User: The target is an AraC effector-binding domain-containing protein from Phytophthora, possibly just one domain of it: MSECDAVAGAAVEAAGKPPVVKSLPEVRVVTLRAVIPNYRAQRALWDQVLAFTRSQGLAIAGPCLAIYYDQGYKEKDVDAEVCLPIAKDAKVNKDAASTSSIRDRVLSAVPRAASAVHLGSYDALNPTYTKLYEWIGKELLQPNAPVREVYLCMNPEDASEESFVTEIQQPVA

The starting design is a 66-residue minibinder: DIYFALLYAIMQLQANYKVTDSDYNRLKEALEKFDSGEFDIEEFKKEFRKVLEEVREREEKEKKEQ

A model of the two together, with the target as the first chain:
């Protein structure tokens, strides 16, 4: 069983259950944050951080994620930060980072985050967001930081939307 | 968005295997051809699998030589 198959199996189990509250670890990331015309324009941000990471000889150390800073869905002018995890002790050339909008930073640990797992295409994410925020309201939890989309798995041998696993993480007080 | 999903597959390949600049450029070019409409999804998958097989074979050979 591949690592992706194991993640997909766990995701199917999780998707059939209510959201959960969990802690999130501190993670070191190479990031780029920008206000982009729409969500699709993220691809330019991902291209840039990936090119930078490769230029520095850095290995990707975990699932990538996006942070959305707006409150709620926006059709235009989306404030998004794309994040590539790197090893805690990785060496990054500070001059190269400082001459671009790309940052080497640490996402602080989050004591409590409401988490929902989405299985399938990104086009079908809206119902999962709805379920998560309805649950947050029912549990009387208070969002206190930007939401994260964590892209847990795609089968690298079958680049197919049906195997996508995305975790939506909403930090809460 | 299918484009992001395919880009993510390339990133995940790099997380699991040693990907040379040549491997990366082939995958990135295939992605650009998909985005432009020159490739359909099956043509992209074919190129992706080809690179993946080459990367896996290269790593297996290196393991045996160690």
């Amino acid at each position: 069983m591949s690592e992706c198959d194991a993640v997909a199996g766990a995701a199917v189990e999780a998707a059939g259950k209510p959201p959960v509250v969990k802690s999130l670890p501190e993670v070191r990331v190479v990031t780029l944050r920008a206000v982009i015309p729409n969500y699709r324009a993220q691809r330019a941000l991902w291209d840039q951080v990936l090119a930078f990471t490769r230029s520095q000889g850095l290995a990707i150390a975990g699932p990538c994620l996006a942070i959305y800073y707006d409150q709620g869905y926006k059709e235009k002018d989306v404030d998004a930060e794309v994040c590539l995890p790197i090893a805690k002790d990785a060496k990054v050339n500070k001059d190269a980072a400082s001459t671009s909008s790309i940052r080497d930073r640490v996402l602080s640990a989050v004591p409590r985050a409401a988490s929902a797992v989405h299985l399938g295409s990104y086009d079908a994410l809206n119902p999962t967001y709805t379920k998560l925020y309805e649950w947050i309201g029912k549990e009387l939890l208070q969002p206190n930081a930007p939401v994260r989309e964590v892209y847990l798995c795609m089968n690298p041998e079958d680049a197919s939307e049906e195997s996508f696993v995305t975790e939506i993480q909403q930090p809460v007080a | 968005d299918i484009y992001f999903a395919l880009l993510y597959a390339i990133m995940q390949l790099q997380a699991n295997y040693k990907v040379t600049d040549s491997d990366y450029n082939r995958l990135k070019e295939a992605l650009e051809k998909f985005d432009s409409g020159e490739f359909d999804i099956e043509e992209f998958k074919k190129e992706f699998r080809k690179v993946l097989e080459e990367v896996r074979e290269r790593e297996e050979k290196e393991k045996k030589e160690q």

What is the site like?

Expert: The target surface to consider combines aromatic residues, including Trp46, Tyr122, Tyr151 and Phe164, with nonpolar Leu50, Ile60 and Met154 and charged Arg43, Asp47 and Arg54. The starting binder has no reliable placement on it. Every structure and binding outcome here is computed, and none is measured. Each trial is compared with the baseline, meaning the best design so far.

User: Assume Q14K in the binder's helix 1 and L52T in helix 3 are introduced. Is binding predicted to drop?

Expert: Yes, it's predicted to drop, so neither is kept. No dependable contacts explain this. Threonine may suit a helix less well than leucine, but the substitutions aren't separated.

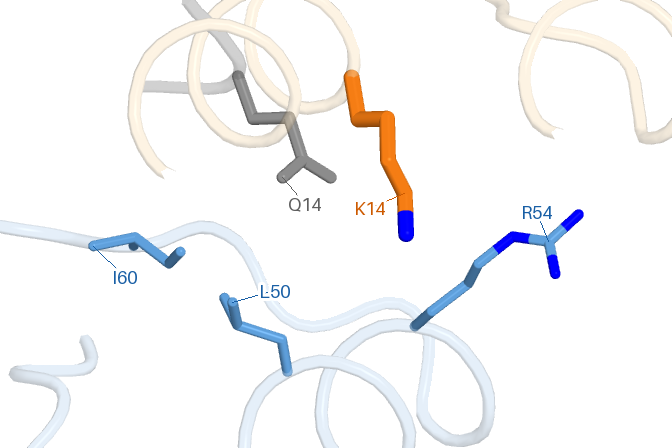
Q14K is shown with the old side chain in gray, the new one in orange, and target residues Leu50, Arg54 and Ile60 in blue. The close-ups each come from a single predicted structure, whose polar contacts are dashed; the discussion ignores those that don't recur across predictions.

User: Rate R49K, in helix 3, as positive, negative or null for predicted affinity.

Expert: Null, most likely. The substitution preserves the positive charge, and the binder's placement stays uncertain. A tie leaves the baseline unchanged.

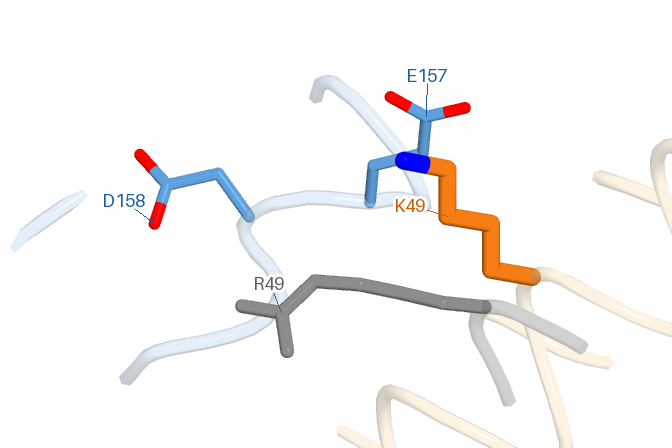
R49K is shown with target residues Glu157 and Asp158.

User: Should D1V, at the N-terminus, and Y24F, in helix 2, go into affinity maturation?

Expert: No; together they seem to undermine predicted binding. They remove a carboxylate and a hydroxyl, but without a trustworthy pose the cause is unclear.

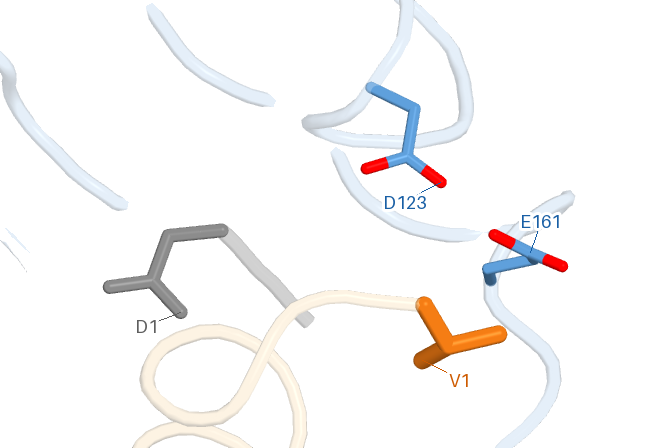
D1V is shown with target Asp123 and Glu161, with the old binder laid onto the new pose.

User: Does T20Q, in the loop after helix 1, make the binder less effective?

Expert: No, it's predicted to be about equally effective. A longer polar side chain leaves the pose unresolved, and Thr20 stays.

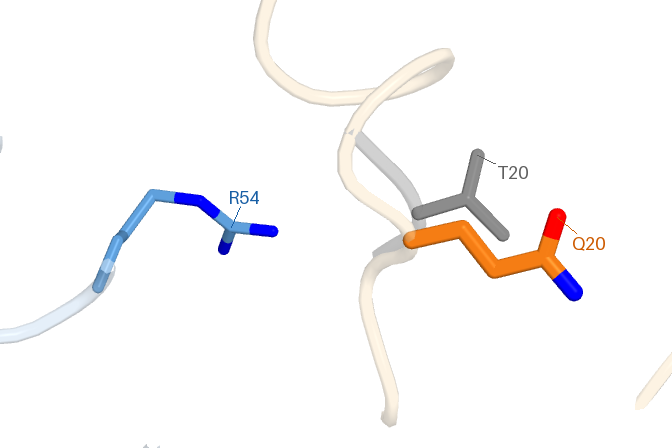
T20Q is shown with the target's Arg54.

User: Does Q12M, in helix 1, strengthen the binder's hold?

Expert: No, computed binding stays roughly where it is. Trading an amide for a nonpolar thioether yields no clear placement, so Gln12 remains.

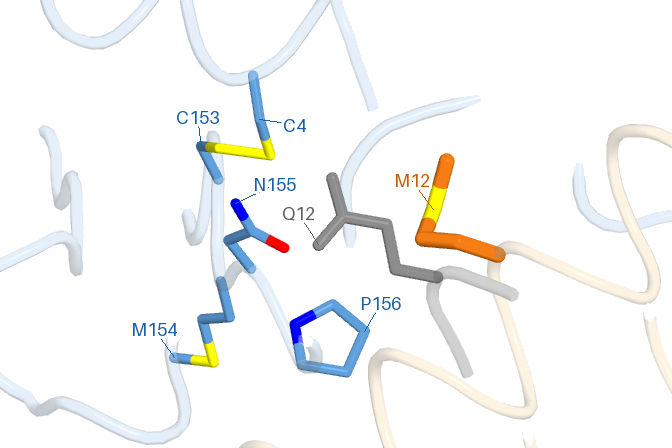
Q12M is shown with target residues including Cys153, Met154 and Pro156.

User: Assume L7K in helix 1 comes with R56H in helix 3. Is binding predicted to drop?

Expert: Yes, a drop is predicted, and both are set aside. Lysine puts a charge where the binder has a hydrophobic side chain, which could be costly, but there are no reliable contacts and R56H may contribute.

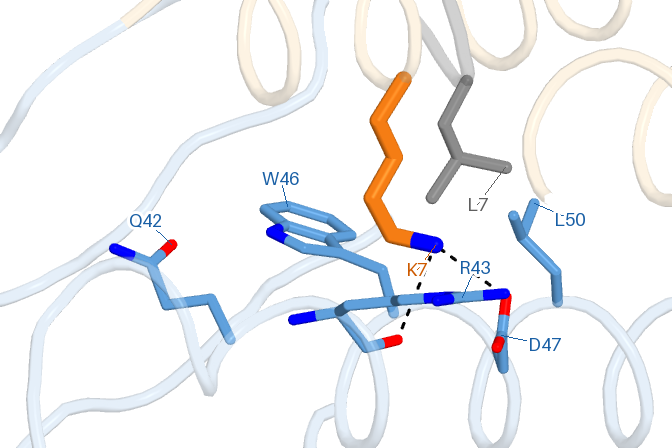
L7K is shown with target residues including Trp46, Asp47 and Leu50.

User: How does the loop substitution T20N rate for predicted affinity?

Expert: Null, most likely, so it isn't kept. Unlike the baseline, this variant has a defined pose, with a backbone hydrogen bond from binder Asn20 to target Arg54. Such a bond needn't depend on the side chain, which may be why threonine, glutamine and asparagine fare alike.

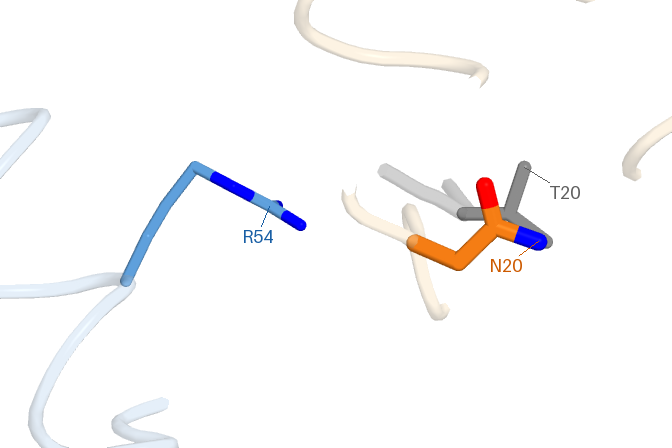
T20N is shown with the target's Arg54.

User: Should D1Q at the N-terminus and Q12E in helix 1 go forward?

Expert: No; the pair is expected to weaken binding. It effectively moves a negative charge from the terminus into the helix, though no settled pose reveals which substitution matters.

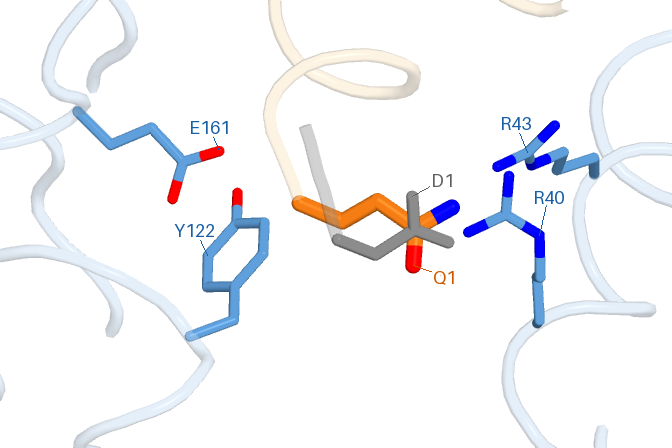
D1Q is shown with target Arg40, Arg43, Tyr122 and Glu161.

User: Does A9I, in helix 1, render the binder less effective?

Expert: No, it's modelled as about equally effective. Ala9 has no assignable partners in the baseline, whereas Ile9 rests against target Met154 and Ala159. That nonpolar contact brings no evident advantage, and Ala9 stays.

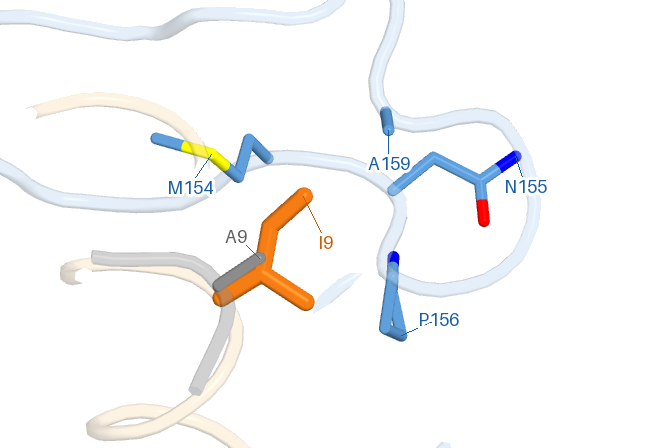
A9I is shown with target Met154, Asn155, Pro156 and Ala159.

User: Does Y3T, early in helix 1, strengthen binding?

Expert: No, predicted binding holds about steady. Replacing the aromatic ring with a small polar group leaves the placement uncertain and the baseline unchanged.

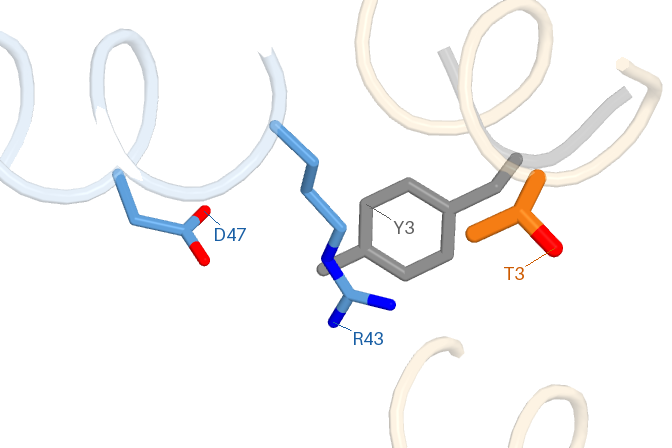
Y3T is shown with target Arg43 and Asp47.

User: Assume Y3S and A5K both enter helix 1. Is binding predicted to drop?

Expert: No, it's predicted to stay level, and neither is kept. Binder position 3 again seems to tolerate losing its ring, although there is no firm interface to interpret.

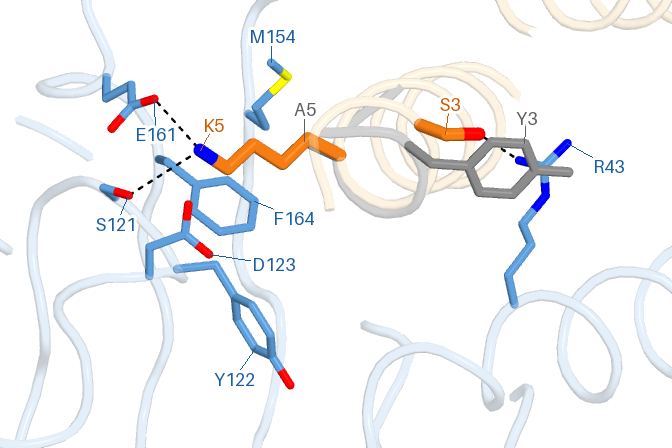
A5K and Y3S are shown with target residues including Arg43, Tyr122, Asp123 and Phe164.

User: Rate K28R, in helix 2, for predicted affinity.

Expert: Null, most likely. Binder Arg28 forms a salt bridge with target Asp47, while the baseline's contacts are unknown. Lysine offers the same charge, and it stays.

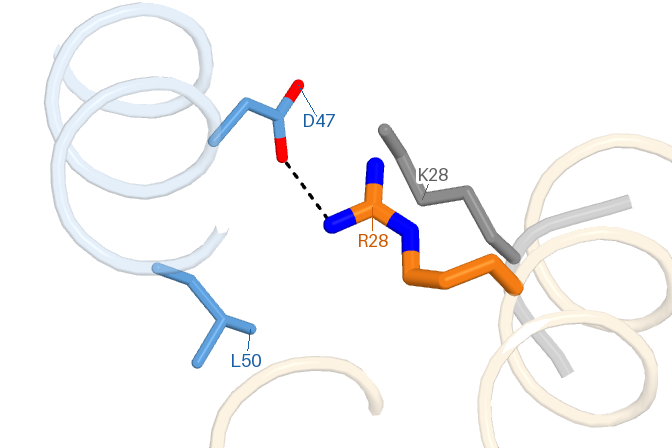
K28R is shown with target Asp47 and Leu50.

User: Should F4W and M11K, both in helix 1, go into maturation?

Expert: No; they seem to undermine modelled binding. One enlarges an aromatic ring and the other charges a nonpolar position. Either could disturb packing, but neither design is placed well enough to tell.

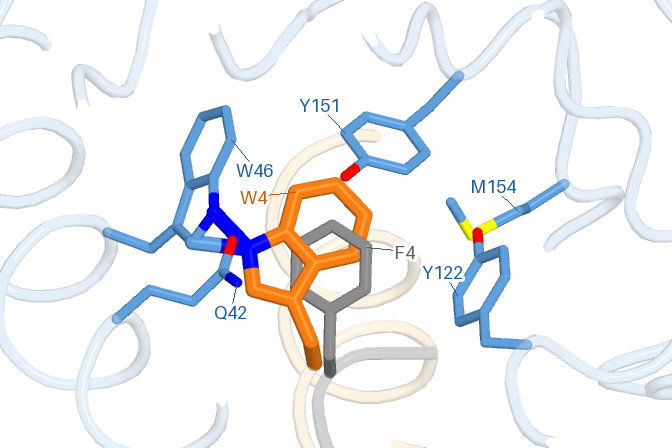
F4W is shown with target residues including Trp46, Tyr122 and Tyr151.

User: Does K28E, in helix 2, make the binder less effective?

Expert: No, it's predicted to be about as effective, with no clear pose. Since lysine, arginine and glutamate fare alike, charge here seems to matter little in this baseline, which keeps Lys28.

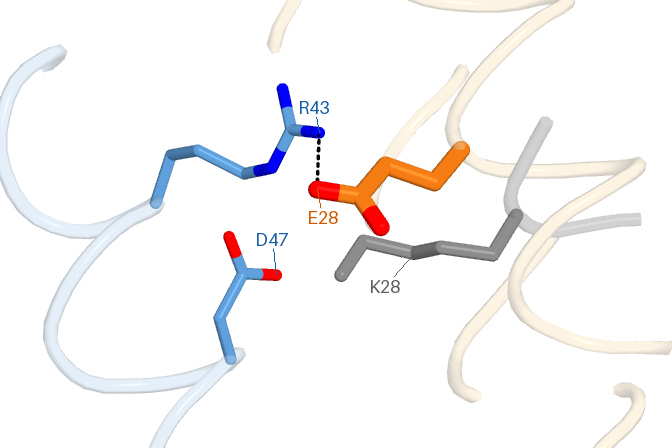
K28E is shown with target Arg43 and Asp47.

User: Does L7P, in helix 1, strengthen the binder's hold?

Expert: No, predicted binding gets weaker, so Leu7 stays. Contacts offer no explanation, but proline within a helix removes a backbone hydrogen bond. Both trials replacing Leu7 fare worse, so its hydrophobic side chain may matter too.

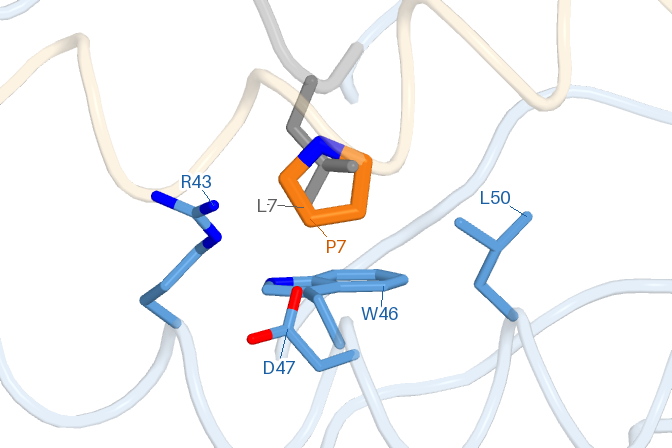
L7P is shown with target Arg43, Trp46, Asp47 and Leu50.

User: Assume Y8F and A15S are introduced in helix 1. Is binding predicted to drop?

Expert: No, it's predicted to rise sharply, and this becomes the baseline. An uncertain placement gives way to a defined one. Binder Phe8 sits against target Trp46, Cys64 and Tyr151, and binder Ser15 meets target Ile60.

Phenylalanine keeps tyrosine's ring but lacks its hydroxyl, which is costly to bury without a hydrogen-bond partner. That plausibly suits this largely nonpolar patch. Serine adds a hydroxyl with little bulk farther along the same helical face. The substitutions arrive together, so the gain belongs to the pair.

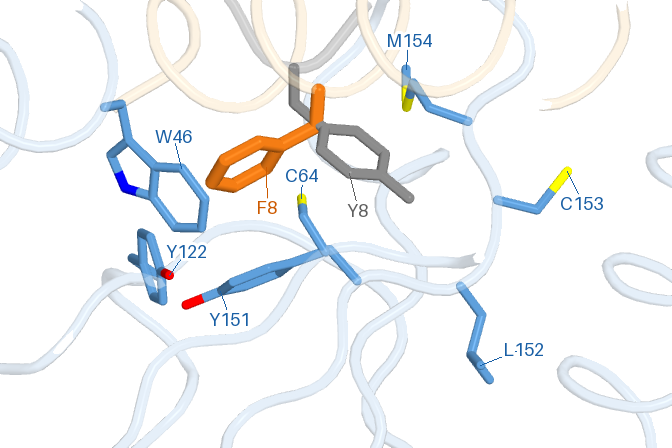
Y8F is shown with target residues including Trp46, Cys64, Tyr122 and Tyr151.

User: Rate A5P, near the start of helix 1, against that baseline.

Expert: Positive for predicted affinity, most likely, and it's carried forward. Binder Ala5 touches target Phe164, while Pro5 touches both Phe164 and Tyr122. Elsewhere, binder Leu6 gains contact with target Pro156 and binder Met11 loses target Ile60, suggesting that the helix shifts.

Proline's ring often packs well against aromatic side chains. It is also easier to accommodate in a helix's first turn, where the backbone NH isn't needed for a helical hydrogen bond. That may explain the contrast with L7P.

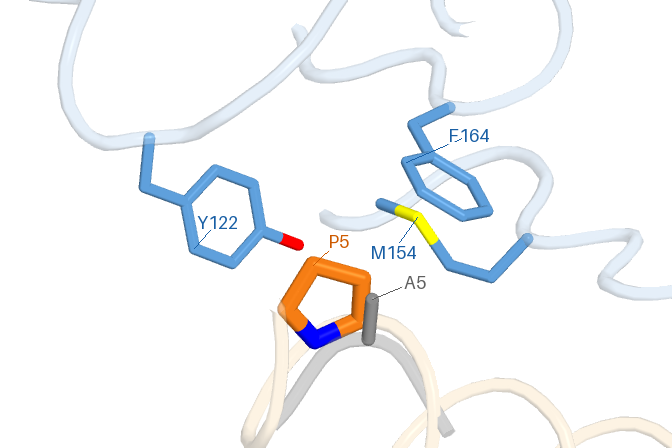
A5P is shown with target Tyr122, Met154 and Phe164.

User: Should M11I, in helix 1, go into maturation?

Expert: Yes; it seems to boost predicted binding and joins the baseline. Binder Met11 lies against target Trp46, Leu50 and Cys64. Ile11 keeps those partners, regains Ile60 and adds Leu84. Its branched, less flexible side chain may fit this hydrophobic patch more snugly. A nonpolar preference also fits the loss in the M11K trial, though F4W shares that result.

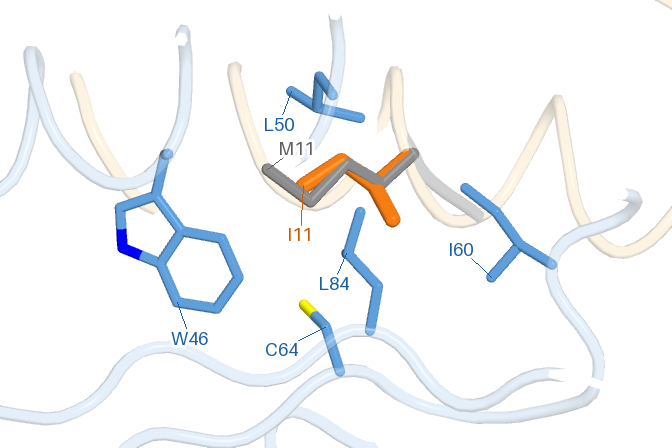
M11I is shown with target Trp46, Leu50, Ile60, Cys64 and Leu84.

User: Which design is best overall?

Expert: The one carrying A5P, Y8F, M11I and A15S, which has a confidently modelled interface and is predicted to bind far better than the start: DIYFPLLFAIIQLQSNYKVTDSDYNRLKEALEKFDSGEFDIEEFKKEFRKVLEEVREREEKEKKEQ

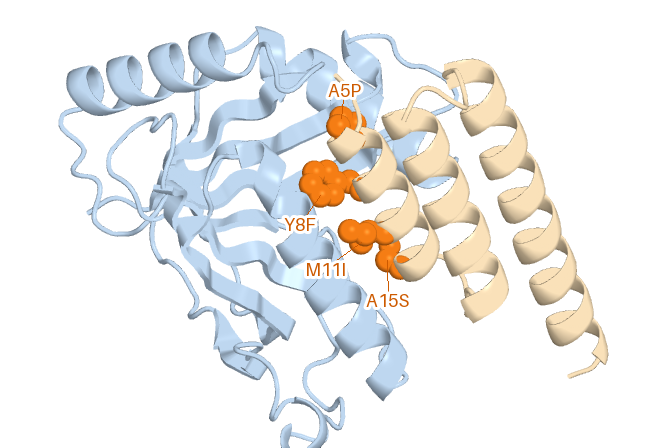
The whole complex is shown with the target in pale blue, the binder in pale orange, and the side chains changed by A5P, Y8F, M11I and A15S as orange spheres.

User: What does this target want from a binder?

Expert: The predictions favor a mostly hydrophobic face on helix 1. The binder's aromatic Phe4 and Phe8 and aliphatic Leu7 and Ile11 gather around target Trp46. Proline at position 5 meets target Tyr122 and Phe164, while branched Ile11 and small Ser15 reach target Ile60.

Polar contacts surround that face. Binder Gln12 hydrogen-bonds to the backbone of target Met154, and binder Gln14, Asp21 and the backbone of Val19 and Thr20 engage target Arg54. Binder Asp1 and Asp35 pair with target Arg40, binder Lys28 with target Asp47, and binder Arg49 with target Glu157, although no trial shows a gain from these pairings.

The predictions argue against proline deeper in helix 1 and, less firmly because those trials pair substitutions, against lysine at positions 7 and 11. They favor keeping that face nonpolar and refining its shape.